The target is Cu-Zn superoxide dismutase.

Target sequence: MKCKIIAAIAMLTAASCGYAAEQEVPMNLVSADGKEVSIGKITIQETPYGLLFTPALHSLSEGIHGFHVHEKGNCAPALKDGKPVAALSAGGHFDPKNTGKHLGPWSPDGHLGDLPALFVTHDGKANYPVLAPRLNSLKEIKGRSLMLHAGGDNHHDHPEPLGGGGARMACGIIQ

Starting nanobody, numbered sequentially like the target: QVQLVESGGGLVQPGRSLRLSCAASGYTFGFDYQAWYRQAPGKQRELVASILDDKDISYADSVKGRFTISRDNGKNTVYLQMNSLKPEDTAVYYCNVNFDVYWGQGTQVTVSS

Modelled complex:
Amino acid sequence: MKCKIIAAIAMLTAASCGYAAEQEVPMNLVSADGKEVSIGKITIQETPYGLLFTPALHSLSEGIHGFHVHEKGNCAPALKDGKPVAALSAGGHFDPKNTGKHLGPWSPDGHLGDLPALFVTHDGKANYPVLAPRLNSLKEIKGRSLMLHAGGDNHHDHPEPLGGGGARMACGIIQ
Amino acid sequence: QVQLVESGGGLVQPGRSLRLSCAASGYTFGFDYQAWYRQAPGKQRELVASILDDKDISYADSVKGRFTISRDNGKNTVYLQMNSLKPEDTAVYYCNVNFDVYWGQGTQVTVSS
Repeated sequence: MKCKIIAAIAMLTAASCGYAAEQEVPMNLVSADGKEVSIGKITIQETPYGLLFTPALHSLSEGIHGFHVHEKGNCAPALKDGKPVAALSAGGHFDPKNTGKHLGPWSPDGHLGDLPALFVTHDGKANYPVLAPRLNSLKEIKGRSLMLHAGGDNHHDHPEPLGGGGARMACGIIQ
Repeated sequence: QVQLVESGGGLVQPGRSLRLSCAASGYTFGFDYQAWYRQAPGKQRELVASILDDKDISYADSVKGRFTISRDNGKNTVYLQMNSLKPEDTAVYYCNVNFDVYWGQGTQVTVSS
């Protein structure tokens, strides 16, 4: 019975260690000149059903906003056609299989970083969690960024590219 | 399509007041980030006043006590009340909504005798 007791303690300590089970991501409004304003955080939790993203954000516009993992953990602006663009240093949507398609959180044929959109309530807050079923471990997205877009997300590249999210509104680094 | 339109600028003498308004079409103001910026000739655009999370209001040091930002969600409008105007307040004033996402075209304020 010593092995079962040791295994139970080890399993309990391993399960209770919570090493990659939960992570907080501070979120900032971003600008083309590199200024940032803190608006809260998103907590990411590992679950048997995928990664759960629980926002605690404020000072956002009401409605549905495109929400994605971006390739690089860098929220700085970068130049596009000689003009600075907010959070362009984050790169594109996380796409490790190089699918080149924006097909939402369920399709295996599109960006792995395409998450369910976040809902901002009338008071400018986002508190409602979303689940990304194709992401299973925080290790998959470590060193990347979370991006919230000014527009929504129809989980398709038509009629607008990348679901119609448009401008990069808020960004946080997943450390 | 979102459009922000500033109004209330003009030429005034030092010590007088102006009230700037920013009205939106295609966008409903709420509790998102709202601000006024200004840019004098040859200078960088600078923050004048902002509202964050409805209760977190900030002012540039140069305008504290003279300027007041407010919003009226019923009229879909954000305001800048500018009292005790000085020549150094001369600039183009820009409405800014949703942080860096939406900008107005600006309204000129000139403080000169």

Every structure and outcome here is a computer prediction, and none has been measured.

What does T28N do in the binder's CDR1? It causes a large predicted loss. T28 has no steady contact with the target, yet with asparagine the binder has no reliable placement. The contacts do not explain this, and the starting design remains the parent sequence.

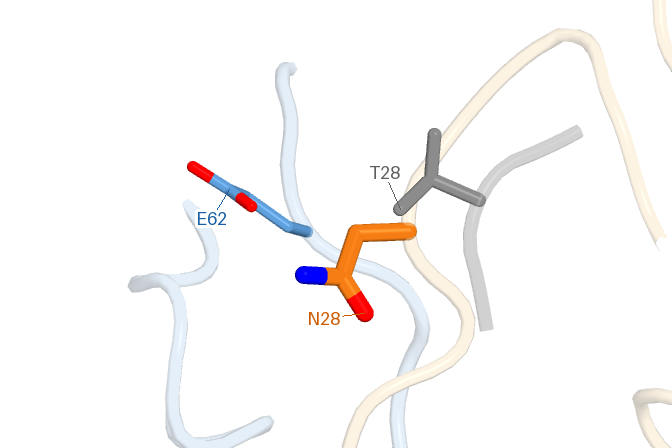
T28N near target E62, with the old side chain in gray, the new one in orange and target residues in blue. Dashes in these pictures mark polar contacts in a single prediction; the description keeps to bonds found in a majority of the models.

How does F31I, also in CDR1, fare? It underperforms badly in silico and is dropped. F31 rests against target D123, whereas the variant finds no dependable pose. A branched isoleucine may be a poor substitute for a flat ring on this loop.

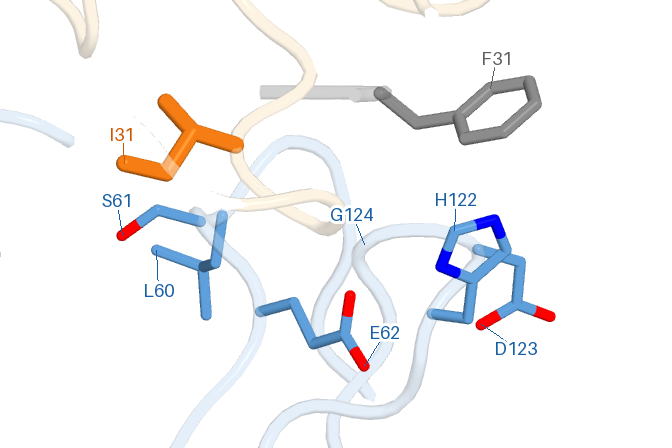
F31I laid onto the parent's pose, beside target L60 to E62 and H122 to G124.

What happens with L52F in CDR2 and F99M in CDR3? Predicted binding is sharply reduced, and neither is kept. In the parent, L52 touches target V37, H58 and S59, while F99 covers target L29 to S31 and K35 to V37. The variant's placement is uncertain, and either change could be responsible.

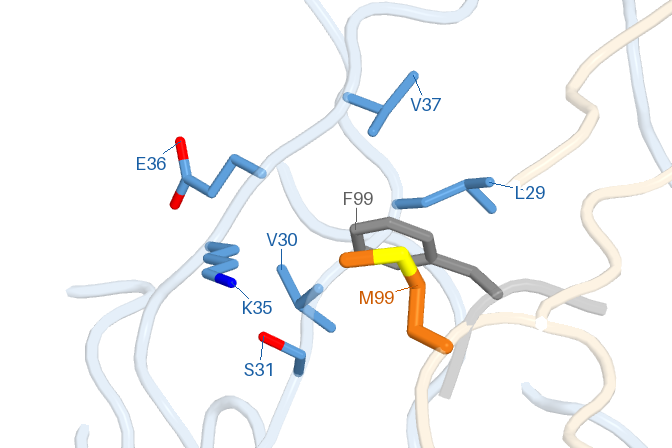
F99M with target L29 to S31 and K35 to V37.

What comes of D32A in CDR1? The modelled interaction gets stronger, and this variant becomes the parent sequence. The aspartate lies against target L60, and alanine reaches both L60 and S61. Elsewhere, binder Y27 gains a hydrogen bond to the target E62 backbone, F31 meets target H122, and N98 hydrogen-bonds to target S61. Removing a charge beside a leucine probably lowers the cost of shedding water and lets the loop settle.

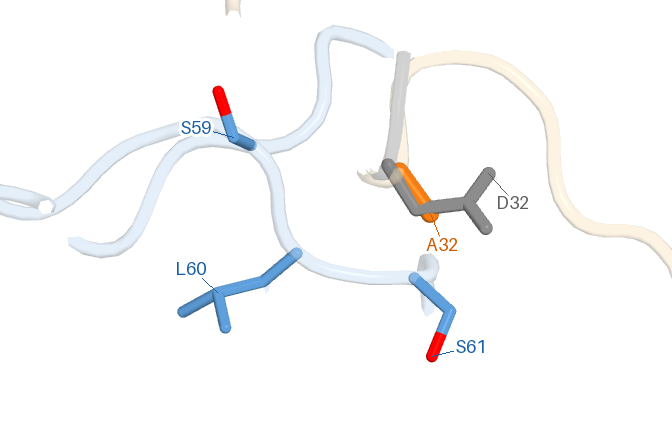
D32A with target S59, L60 and S61.

How do F31H and the CDR2 change S58D compare with this parent? Predicted binding is essentially unchanged, so the parent stays. Histidine keeps the contact with target D123 but gives up H122, and binder position 58 has no steady contact with either side chain. A smaller, more polar ring seems tolerable at 31, at least in this pairing.

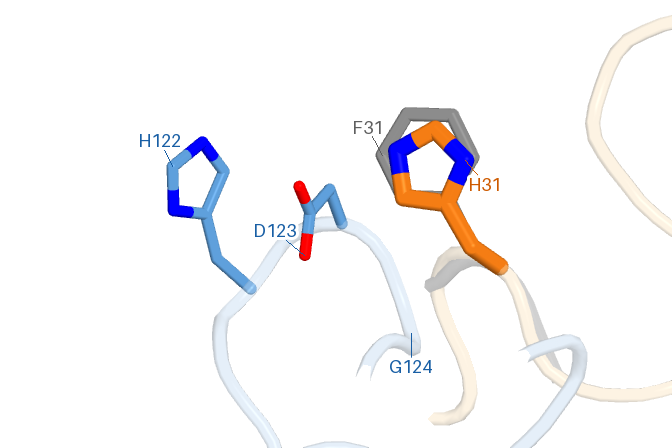
F31H with target H122, D123 and G124.

What is the effect of Y33H in CDR1? It is predicted to destabilize the complex greatly and is discarded. Both rings touch target L29, but the backbone hydrogen bond between binder position 33 and target S59 disappears. So do binder D53's bond to S59 and the contacts of F31 with target H122 and L52 with target H58, although Y27 now leans on target E62. The larger tyrosine may hold the backbone where it can pair with the target.

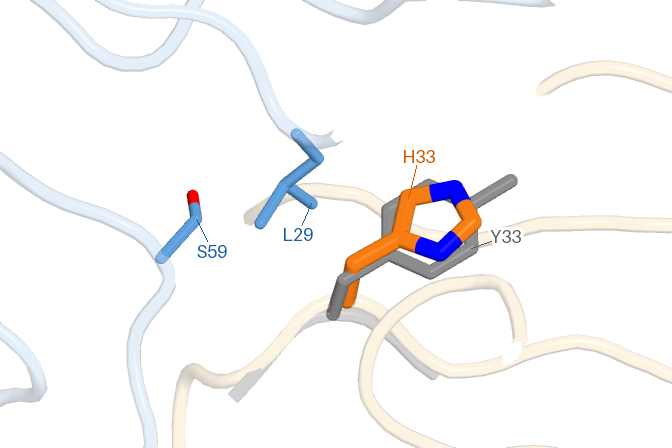
Y33H with target L29 and S59.

What about L52M with D53L in CDR2? They make little predicted difference and are not carried forward. Methionine keeps target V37 and S59 but loses H58. Leucine at 53 touches target H58 and K125, without the aspartate's backbone hydrogen bond to S59. These gains and losses may roughly cancel.

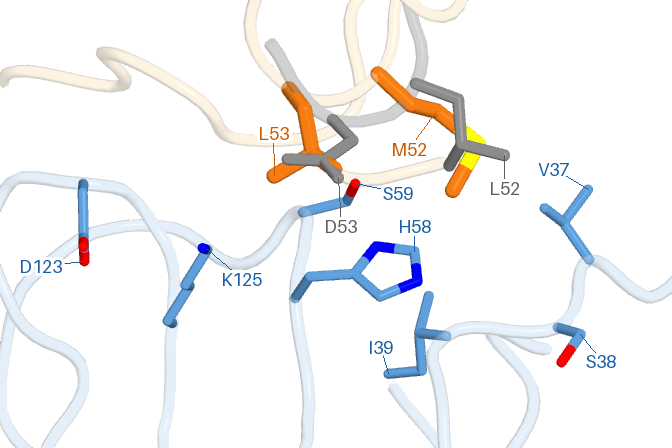
L52M and D53L with target V37 to I39, H58, S59, D123 and K125.

How does the binder respond to Q34K in CDR1 and N98L in CDR3? The pair brings a predicted gain, and both enter the parent sequence. Position 34 has no steady target contact before or after. At 98, leucine trades the asparagine's hydrogen bond to target S61 for contact with L60, while keeping M169. Binder Y33 also gains target V37, and F31 loses H122. A nonpolar side chain between leucine and methionine is a plausible benefit, but this variant cannot separate the two changes.

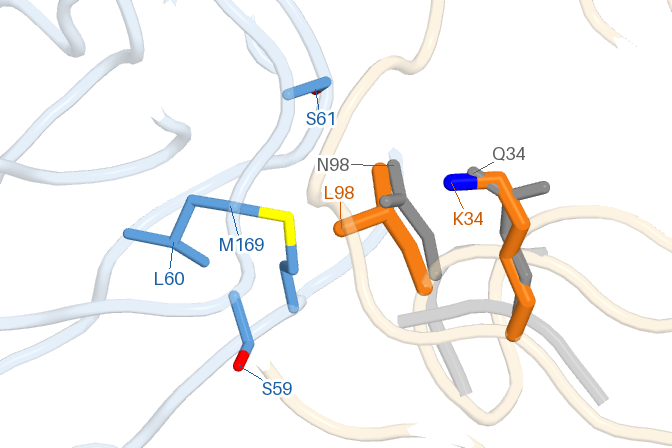
N98L and Q34K, shown with target S59 to S61 and M169.

What does D53I do by itself? The modelled interaction holds level, and the aspartate stays. Isoleucine preserves the backbone hydrogen bond to target S59 and lies against H58, G124 and K125. Extra contact here evidently need not improve the prediction.

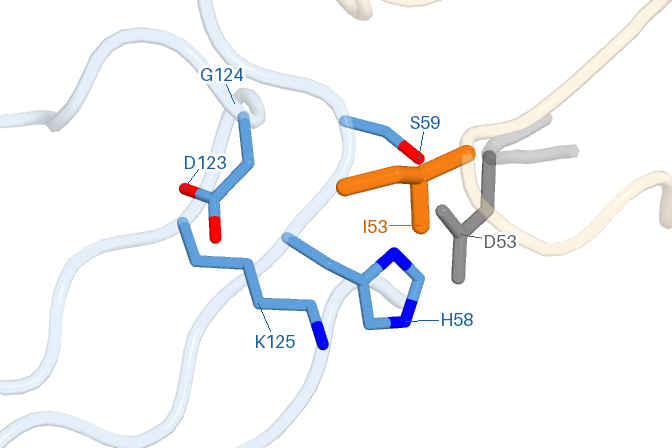
D53I with target H58, S59 and D123 to K125.

Where does F99Y lead? Predicted binding is reduced, so it is set aside. Tyrosine covers the same target residues as phenylalanine, L29 to S31 and K35 to V37. Binder L52 loses target S59, while F31 picks up H122 and D53 picks up H58. The added hydroxyl may be awkward to bury on a patch rich in leucine and valine.

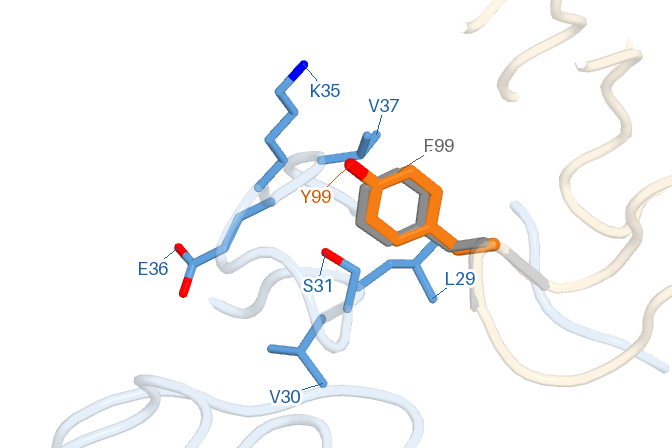
F99Y with target L29 to S31 and K35 to V37.

How do L98R and V101M in CDR3 perform together? The modelled interaction gets much weaker, and the parent is retained. L98 sits against target L60 and M169, and V101 against A150 and M169, but the variant has no trustworthy pose. A charged arginine may suit this nonpolar surface poorly, or the longer methionine may crowd it.

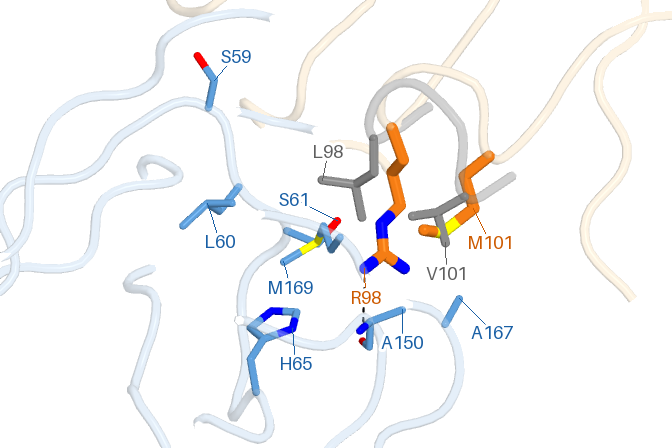
L98R and V101M with target residues including L60, A150 and M169.

What follows from combining F31H with L98N? The result is a predicted loss, and neither change is adopted. Histidine stays on target D123 and adds a hydrogen bond to the H122 backbone. Asparagine keeps target M169 but loses L60, while binder Y33 loses target V37 and D53 gains H58. Since F31H was tolerated in an earlier pairing, the missing leucine is the likelier cause, though it is not isolated.

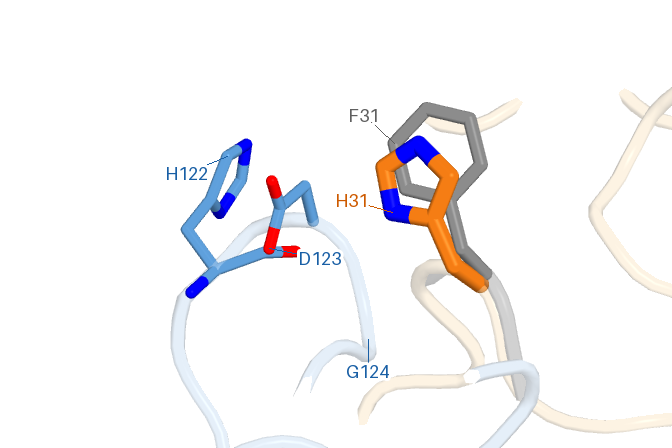
F31H with target H122, D123 and G124.

And what of F99L? It outperforms the parent in silico and takes its place. Leucine retains target L29, V30, S31, E36 and V37, giving up only K35. A compact nonpolar side chain may fit this patch more comfortably than either aromatic ring.

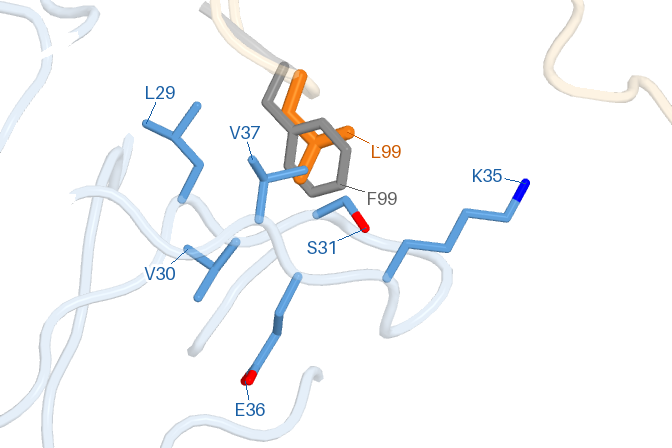
F99L with target L29 to S31 and K35 to V37.

How does T28N behave in the current parent? Predicted binding is about the same, and threonine is kept. Where T28 has no steady contact, asparagine just grazes target E62 and H122. The same change was very costly in the starting design, so its effect appears to depend on the rest of the binder.

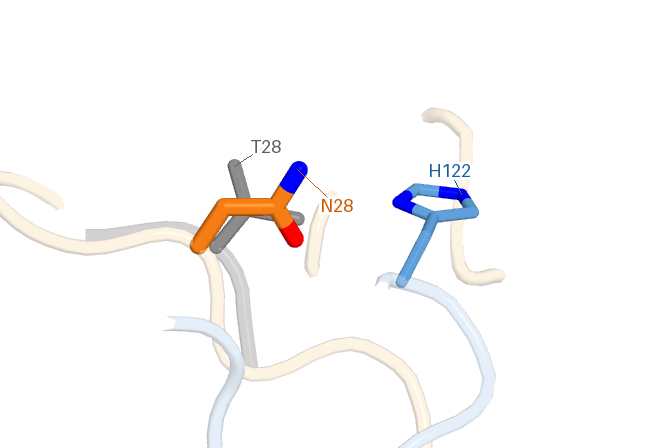
T28N near target H122.

What does D53S bring? There is no clear predicted gain or loss, so the parent stands. Serine lacks the aspartate's contact with target H58 and its backbone hydrogen bond to S59, but binder L52 now bonds to S59 through its own backbone. The neighbor may be compensating.

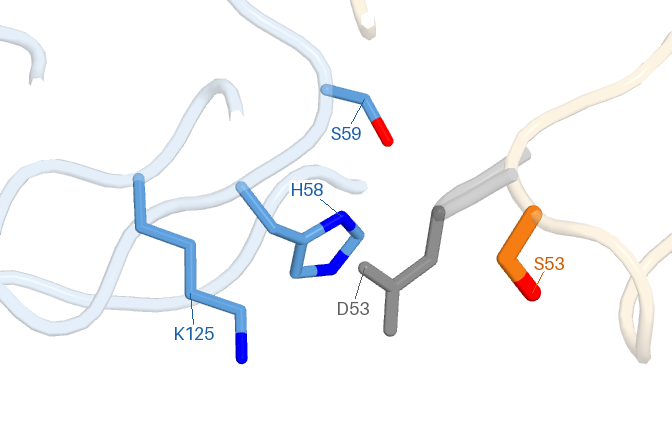
D53S with target H58, S59 and K125.

How does F31Y compare? It performs on a par with the parent in silico and is not taken up. Tyrosine touches target H122 as well as D123, but binder Y27 loses its hydrogen bond to the target E62 backbone and binder A32 loses target L60. The wider contact may be offset by these losses.

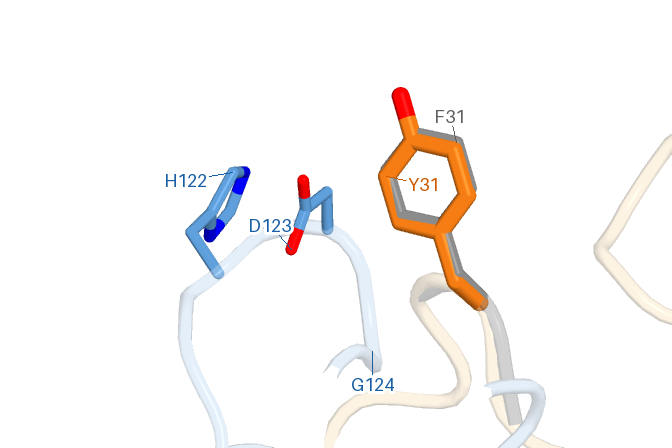
F31Y with target H122, D123 and G124.

Which design comes out best overall? It carries D32A, Q34K, N98L and F99L, far outperforms the start in silico, and has a confidently modelled interface.

Its sequence is: QVQLVESGGGLVQPGRSLRLSCAASGYTFGFAYKAWYRQAPGKQRELVASILDDKDISYADSVKGRFTISRDNGKNTVYLQMNSLKPEDTAVYYCNVLLDVYWGQGTQVTVSS

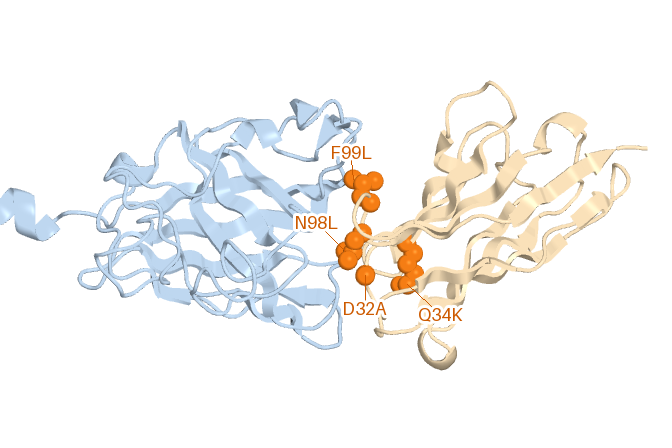
The final complex, with the target in pale blue, the binder in pale orange and the side chains that differ from the start as orange spheres.

What does this target want from a binder? The predictions favor nonpolar side chains of modest size at the main contacts: alanine at binder position 32 against target L60 and S61, leucine at 99 against L29, V30 and V37, and probably leucine at 98 between L60 and M169. They also favor tyrosine at 33, which covers target L29 and V37 and pairs its backbone with S59. Position 31 seems to need a ring against target D123, with phenylalanine, tyrosine and histidine all tolerated in some setting.

The rest of the modelled interface comes from binder Y27 on target S61 and E62, L52 on V37 and H58, D100 on target S31 and the backbone of target A32, and V101 on A150 and M169. Position 53 accepts charged, polar or nonpolar side chains with little predicted effect.

The predictions argue against aspartate at 32, histidine at 33, tyrosine at 99 and, in the starting design, isoleucine at 31 or asparagine at 28. They also disfavor the pairs L52F with F99M, L98R with V101M, and F31H with L98N. Throughout, a good chemical match appears to matter more than simply touching more of the target.